Interviewer: The target is a bacterial DUF427 domain-containing protein: MSAISIAPNPSRVRVTLGGIVLAESDAALRLVEGRSSPVLYIPRADVRWELFTRTATRTHCPHKGDASYYAVTVDGTLRPDVVWSYEDPKAEVAAIKDHLAFYPSRVDAIEEVARG

The starting binder is a nanobody, with both chains numbered sequentially: QVQLVESGGGLVQPGGSLRLSCVDSRSISSYELVNWYRQAPGKERELVAALLSNGSKGYADSVKGRFTISRDNAKNTVYLQMRDLKPEDTAVYYCNLVDRYSGSETPWGQGTQVTVSS

In silico complex, binder last:
């Protein structure tokens, strides 16, 4: 039994690393699973996708499906597997298809800011 | 189906250089992303260099300044130039190409062994 809820995030989300903005979105989704902290899922269209490379890392979640992982390059330095995405998610979480979730520990900040 | 063959490894003394190649007989120009990995005994495979679709290059901290990634589409070959090699660079090295838009990627080859010892 899964206790997953997904709702639109009320705030603009901005992700920064190494002095640059990796992602910024008014359309992020807020996913809560059980008692875990919320995870923000950002539409791929709102991410600076040209900075990312797909890596060979894969994981499986019984409730969400198979996750793909991406590294990012900032100032010539690779930061491995900073973000994951469910590109073919299970029906229960279909809303997060082609959204990206960042590891907070692998970026400088994931901020919720006022919509502009 | 593209199947890459890695080569150019060998035994080298500390401070030495090697140029790794990764080639396929078919065109590789449709794969816009190039990744080089290495795997040392008992360790997980580590991404060490990437060539992005915009031409930017990224390196793991452990190799930055010593390794250079490049590609030559006319020769269907990707390269990893390694300089100032250290014992901790000892590993099997693998290349992996990715189509950025579809996410299609080349299967793993057998890799090429790099051994750095005196």
């Amino acid at each position: 039994m899964s206790a997953i809820s997904i709702a639109p995030n009320p705030s603009r989300v901005r992700v920064t690393l190494g002095g640059i903005v990796l992602a910024e979105s008014d359309a992020a989704l807020r996913l809560v699973e059980g008692r875990s902290s919320p995870v923000l899922y950002i539409p791929r269209a709102d991410v600076r996708w040209e900075l990312f490379t797909r890596t060979a890392t894969r994981t499986h979640c019984p409730h969400k499906g198979d996750a793909s992982y991406y590294a990012v390059t900032v100032d010539g330095t690779l930061r491995p597997d900073v973000v994951w995405s469910y590109e073919d998610p299970k029906a229960e979480v279909a809303a997060i298809k082609d959204h990206l979730a960042f590891y907070p520990s692998r970026v400088d900040a994931i901020e919720e800011v006022a919509r502009g | 189906q593209v199947q890459l063959v890695e080569s150019g490894g060998g035994l080298v003394q500390p401070g030495g250089s090697l140029r790794l190649s990764c080639v396929d007989s078919r065109s590789i120009s449709s794969y816009e992303l190039v990744n080089w990995y290495r795997q040392a005994p008992g360790k997980e495979r580590e991404l060490v260099a990437a060539l992005l679709s915009n031409g930017s290059k990224g390196y793991a901290d452990s190799v930055k300044g010593r390794f250079t990634i490049s590609r030559d589409n006319a020769k269907n070959t990707v390269y990893l130039q390694m300089r100032d090699l250290k014992p901790e660079d000892t590993a099997v090295y693998y290349c992996n190409l990715v189509d950025r838009y579809s996410g299609s990627e080349t299967p793993w080859g057998q890799g090429t062994q790099v051994t750095v010892s005196s």

Designer: All structures and binding effects discussed here are computed, not measured.

Interviewer: The first round is Asn35Pro/Leu52Ile. The binder's Asn35 hydrogen-bonds to target Thr53 and the Arg54 backbone, while Leu52 rests against target Leu51 and Thr53. Is the variant expected to keep, gain or lose binding?

Designer: It is likely to lose a great deal, and no reliable binding arrangement emerges. Proline cannot supply asparagine's side-chain hydrogen bonds, though either mutation could be responsible.

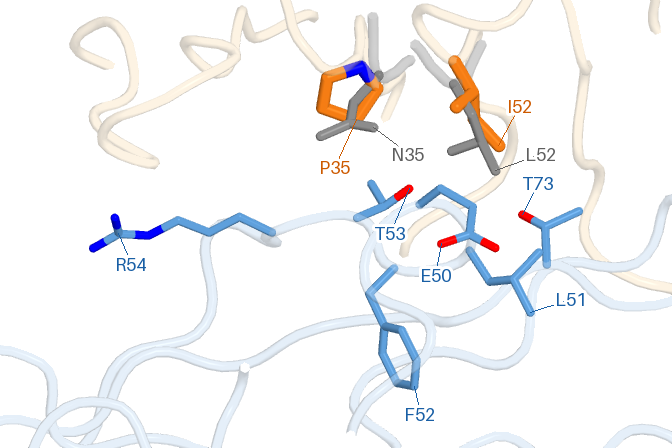
Asn35Pro/Leu52Ile near target Leu51, Thr53 and Arg54, with old side chains gray, new ones orange and target residues blue. Each close-up shows one of several predicted models, with close polar atoms joined by dashes; the text goes by what most predictions agree on, which may be fewer bonds.

Interviewer: If Leu52Ile were made alone, at that same contact with Leu51 and Thr53, would the binder lose grip?

Designer: Yes, its predicted grip loosens sharply, again without a dependable placement. Isoleucine is equally hydrophobic but branches closer to the backbone, so this CDR2 site probably depends on leucine's shape.

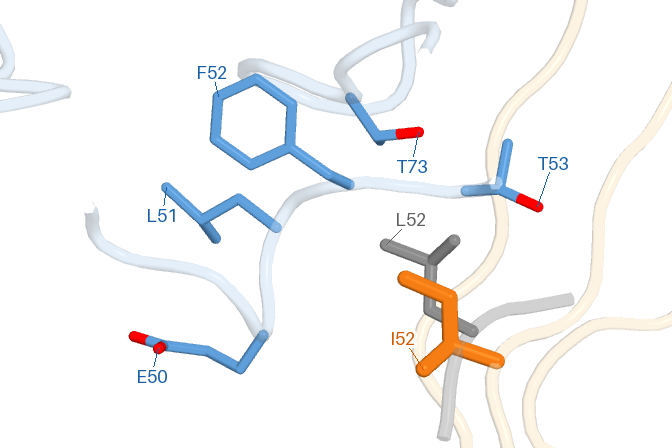
Leu52Ile, laid onto the earlier design's pose, near target Leu51 and Thr53.

Interviewer: Leu33 in CDR1 only brushes target Phe52, Thr53 and Arg54. Should we expect Leu33Pro to improve the binder?

Designer: No, expect a steep decline. Proline retains just a faint contact with Thr53. Its ring restricts the backbone and removes an amide hydrogen, which may disturb the nearby Asn35.

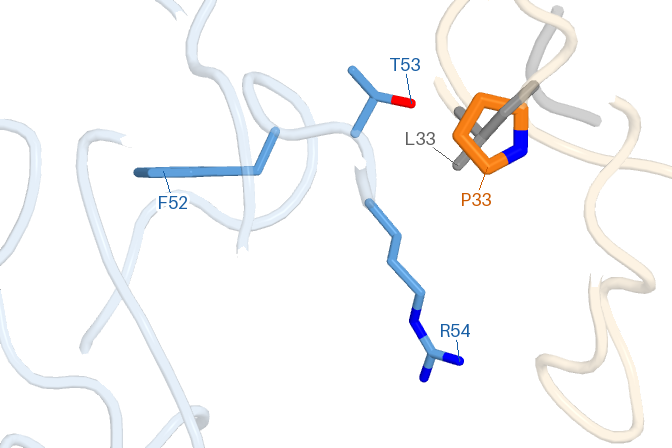
Leu33Pro beside target Phe52, Thr53 and Arg54.

Interviewer: Lys57 in CDR2 grazes target Thr73 and Gly76. What is the forecast for Lys57Thr?

Designer: Binding is likely to stay about the same. Threonine grazes the same residues, suggesting that lysine's length and charge matter little here. The starting sequence remains the working design.

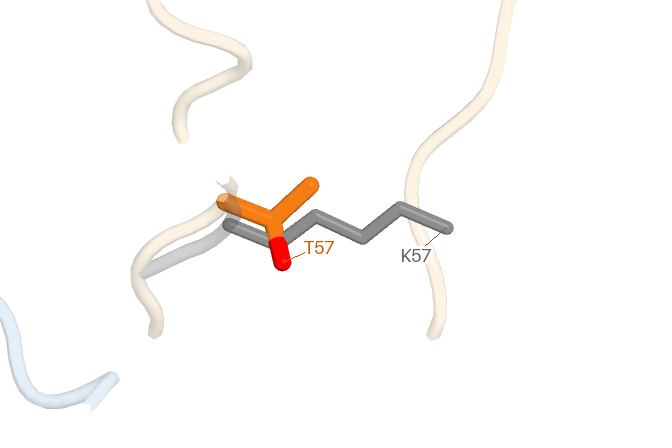
Lys57Thr, with no target residue close enough to be drawn.

Interviewer: Gly58 lightly touches target Thr73, Gly76 and Leu78, and Tyr59 makes backbone-to-backbone hydrogen bonds with the latter two. Would Gly58Lys/Tyr59Asn loosen the grip?

Designer: Yes, severely, in a prediction that cannot place the binder with confidence. Backbone pairing requires close approach, which a long side chain replacing glycine might obstruct, but the two mutations aren't separated.

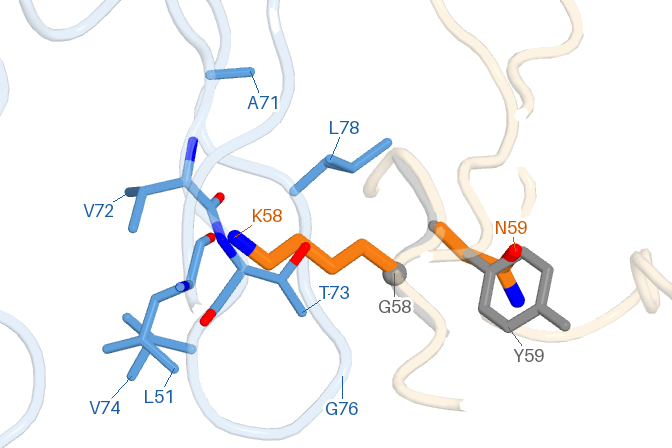
Gly58Lys/Tyr59Asn, laid onto the earlier design's pose, near target Thr73, Gly76 and Leu78.

Interviewer: The binder's Asn54, in CDR2, just reaches target Glu50. Should Asn54Phe bring an improvement?

Designer: No, expect a decline. Phenylalanine and the binder's Ser53 both settle against Glu50, and its Gly103 gains a backbone hydrogen bond to target Arg54. The added contacts don't explain the loss, though an oily ring may be a poor neighbour for a carboxylate.

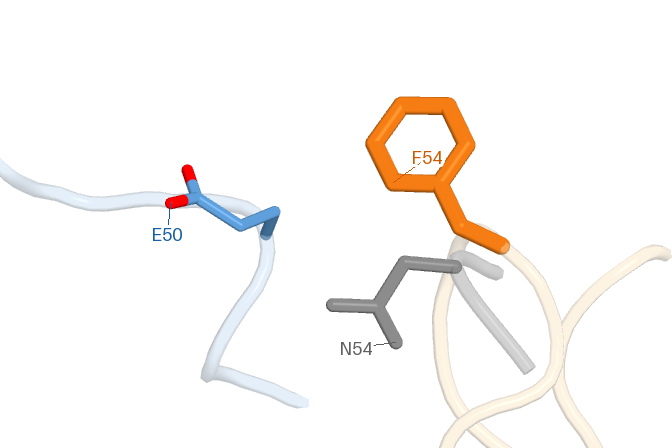
Asn54Phe beside target Glu50.

Interviewer: Glu105 in CDR3 forms a salt bridge with target Arg58. Is Glu105Leu expected to keep, gain or lose binding?

Designer: It is likely to gain, and it becomes the working design. The bridge disappears, leucine skims target Arg54, Thr55 and Ala56, and Gly103 makes that backbone bond to Arg54. Exposed salt bridges often barely repay the cost of shedding water, so dropping the acid may let the loop sit more comfortably.

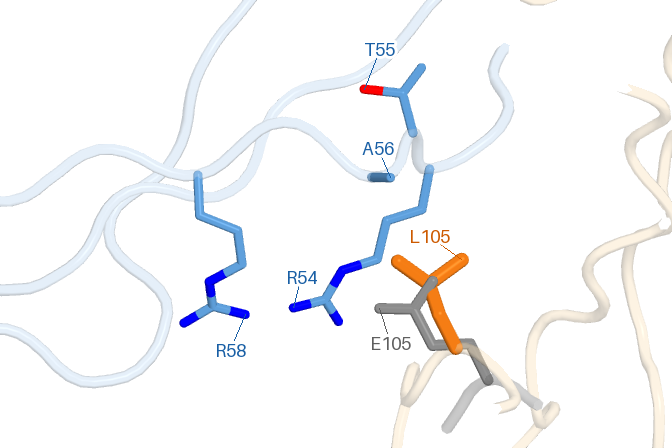
Glu105Leu near target Arg54, Thr55, Ala56 and Arg58.

Interviewer: Tyr59 pairs with the backbone of target Gly76 and Leu78, and Leu105 now skims Arg54 through Ala56. Would Tyr59Gln/Leu105Asp cost grip?

Designer: Yes, the modelled grip loosens. Glutamine preserves the pairing, aspartate restores the Arg58 bridge, and the binder's Arg100 and Tyr101 meet target Trp49, but its Lys64 stops resting on Gly76. This fits an acid being unhelpful at 105, although losing the tyrosine could also contribute.

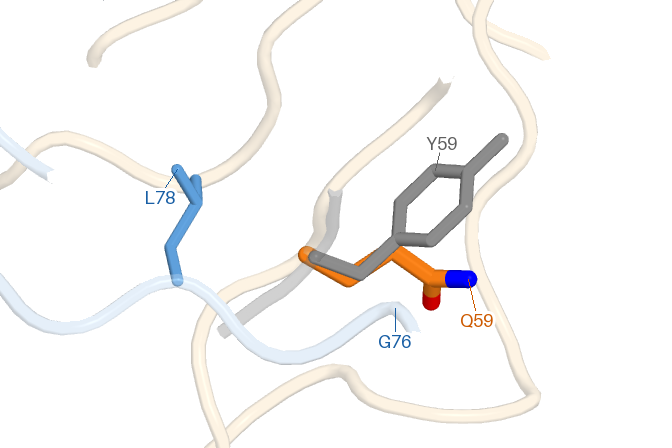
Tyr59Gln beside target Gly76 and Leu78.

Interviewer: What about Gly58Glu alone, where glycine lies lightly against target Thr73, Gly76 and Leu78? Should the binder improve?

Designer: No, expect a large decline, with no trustworthy pose. Both charges have now fared badly at 58, lysine as part of a pair, so lack of room is the likelier cause.

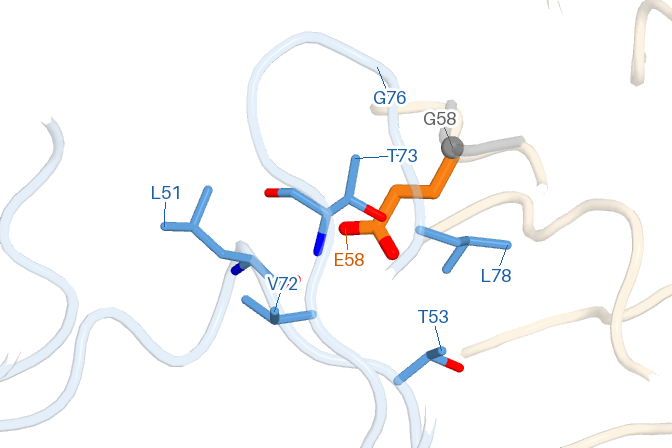
Gly58Glu, laid onto the earlier design's pose, near target Thr73, Gly76 and Leu78.

Interviewer: The binder's Ser53 brushes target Glu50, and Ser102 in CDR3 brushes target Arg54. Which way is binding expected to go with Ser53Tyr/Ser102Trp?

Designer: Far down, and the complex has no well-defined arrangement. Two small residues become bulky aromatics, and either might crowd the interface or reshape its loop.

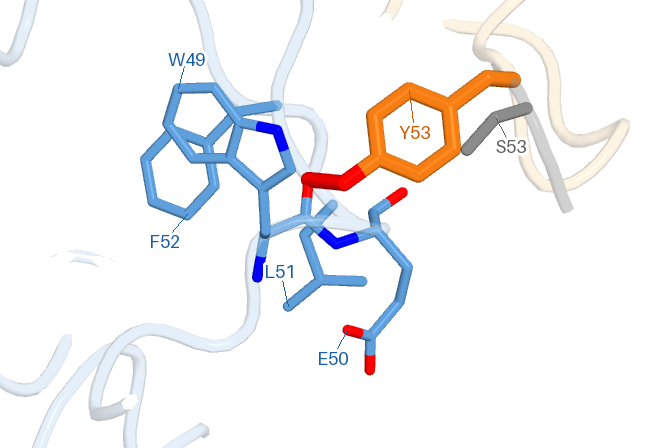
Ser53Tyr near target Trp49, Glu50, Leu51 and Phe52.

Interviewer: The binder's Ala50 nestles against target Thr53 and Leu78, while Gly103 has its backbone bond to Arg54. Would Ala50Ser/Gly103Leu lose grip?

Designer: Yes, it is predicted to loosen. Serine keeps the Leu78 contact but loses Thr53. Leu103 retains the backbone bond and leans on target Arg54 and Tyr70. A hydroxyl may suit the nonpolar spot by Leu78 poorly, but this pair alone can't assign blame.

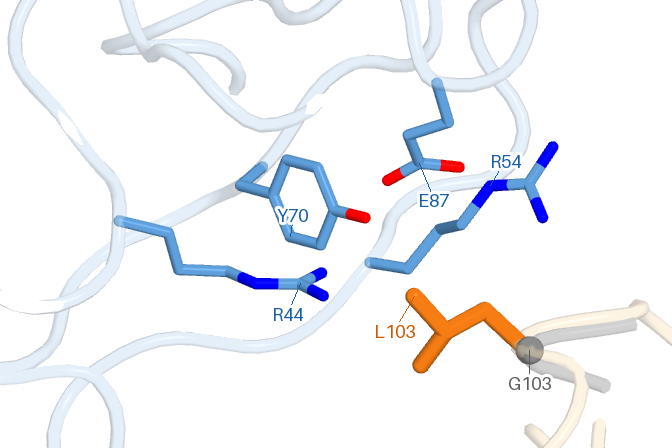
Gly103Leu near target Arg54 and Tyr70.

Interviewer: Asn35 hydrogen-bonds to target Thr53 and Arg54, and Tyr59 to Gly76 and Leu78. Should we expect improvement from Asn35Thr/Tyr59Thr?

Designer: No, expect a decline. The backbone pairing at 59 survives, but Thr35 merely grazes Thr53, probably being too short for asparagine's bonds. The binder's Leu52 also loses Thr53, and Lys64 shifts its packing from target Gly76 to Thr77. Either mutation may contribute.

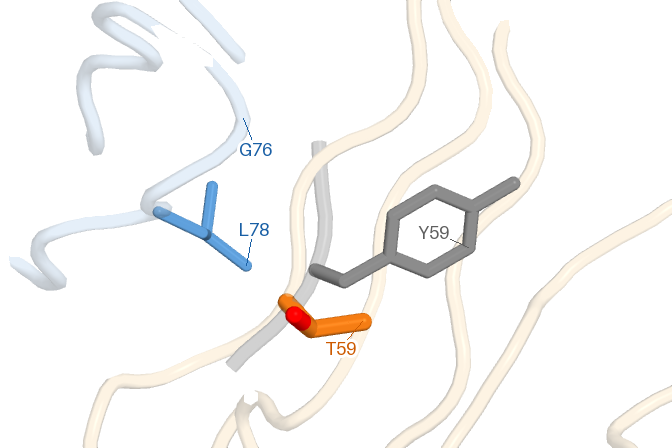
Tyr59Thr beside target Gly76 and Leu78.

Interviewer: With Tyr59 backbone-bonded to target Gly76 and Leu78, and Leu105 lightly touching Arg54 through Ala56, what is expected of Tyr59Phe/Leu105Ala?

Designer: It is likely to keep about the same binding. Phenylalanine maintains the pairing, and alanine makes no lasting target contact. Unless the effects cancel, tyrosine's hydroxyl is dispensable, and the earlier gain at 105 owes more to removing the acid than to adding leucine.

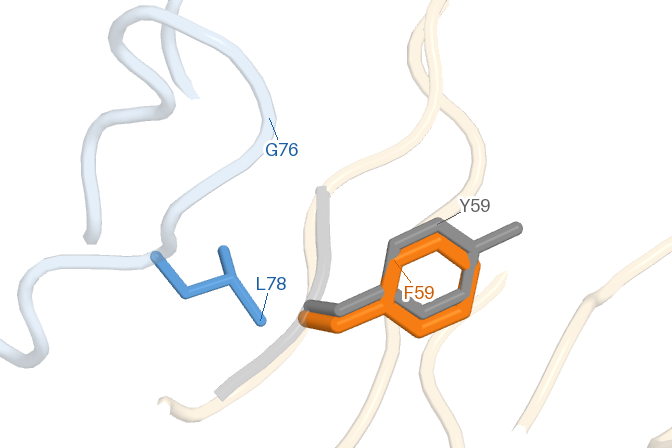
Tyr59Phe beside target Gly76 and Leu78.

Interviewer: In CDR3, Gly103 backbone-bonds to target Arg54, which Ser104 just brushes. Would Gly103Leu/Ser104Arg weaken the grip?

Designer: No, the predicted grip tightens, and both mutations join Glu105Leu in the working design. Leu103 keeps the backbone bond and lies against target Tyr70, while Arg104 only grazes Arg54. Leucine covering an aromatic ring is a plausible benefit, and it casts suspicion on Ala50Ser in the earlier pair. Still, neither mutation is tried alone, so the credit stays shared.

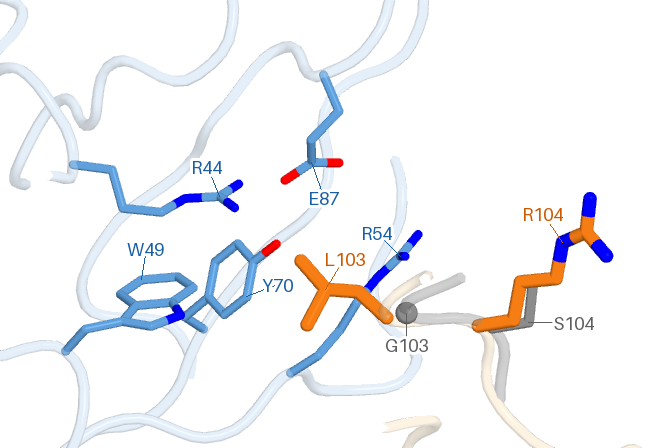
Gly103Leu/Ser104Arg near target Arg54 and Tyr70.

Interviewer: Lys57 grazes target Thr73 and Gly76, and Val98 in CDR3 now has only slight contact with target Thr53 and Arg54. Should Lys57Thr/Val98Ile improve things?

Designer: No, expect no meaningful change. Both replacements keep those light contacts, although the binder's Leu33 eases off Thr53 and its Asn54 off Glu50. There seems to be room for isoleucine's extra carbon but no reward, so neither mutation is carried forward.

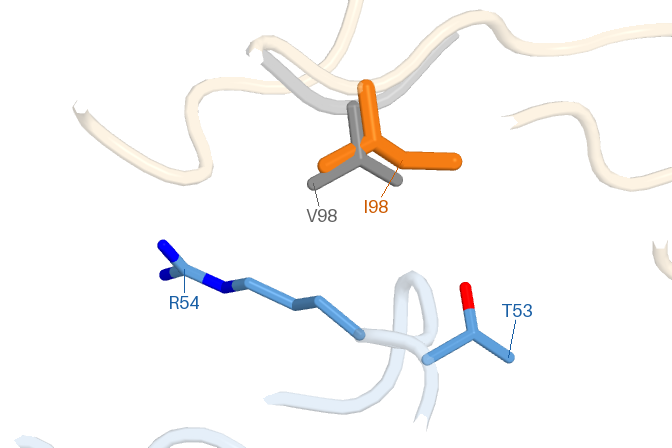
Val98Ile near target Thr53 and Arg54.

Interviewer: Val34 in CDR1 has no consistent contact with the target. Is Val34Met expected to keep, gain or lose binding?

Designer: It is likely to lose heavily. Methionine makes no steady contact either, but the binder's Leu103 leaves target Tyr70 while Ala50 gains contact with Thr53. This position usually faces the nanobody's core, so a longer side chain may displace the binding loops from within.

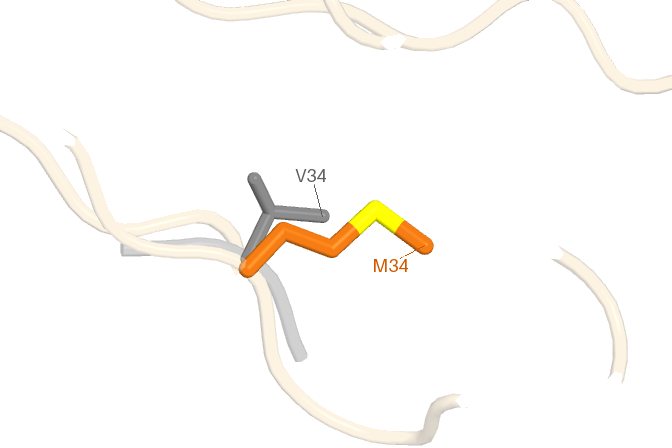
Val34Met, with no target residue close enough to be drawn.

Interviewer: Which design comes out best overall?

Designer: The one carrying Gly103Leu/Ser104Arg/Glu105Leu, predicted to bind far better than the start, with a confidently modelled interface: QVQLVESGGGLVQPGGSLRLSCVDSRSISSYELVNWYRQAPGKERELVAALLSNGSKGYADSVKGRFTISRDNAKNTVYLQMRDLKPEDTAVYYCNLVDRYSLRLTPWGQGTQVTVSS

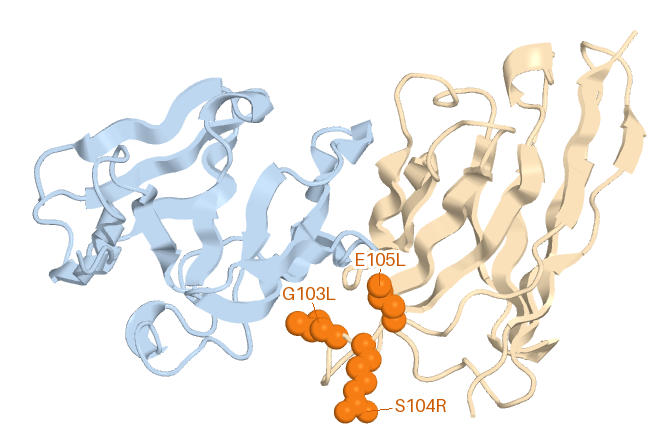
The final complex, with the target pale blue, the binder pale orange and side chains that differ from the start shown as orange spheres.

Interviewer: What does this target want from a binder?

Designer: The predictions favor holding two stretches of its surface. Along target Leu51 to Ala56, the binder needs Asn35's amide for hydrogen bonding and Leu52's particular shape, with Leu33 against Thr53 and the framework's Tyr37 and Trp108 meeting Ala56. Along target Asp75 to Leu78, position 59 pairs through its backbone, Lys64 adds hydrogen bonds, and Leu47 and Ala50 provide nonpolar cover for Leu78. Tyrosine or phenylalanine appears to suit 59, while polar replacements occur only in pairs predicted to be weaker.

In CDR3, the predictions favor leucine at 103 against target Tyr70, accompanied by Arg104, and an uncharged, nonpolar residue at 105. Positions 57 and 98 tolerate the substitutions tried. Keep Gly58 and Val34, and avoid proline at 33, isoleucine at 52, phenylalanine at 54 and paired bulky aromatics at 53 and 102. An acid at 105 also looks unfavorable, even though it can form a salt bridge with target Arg58.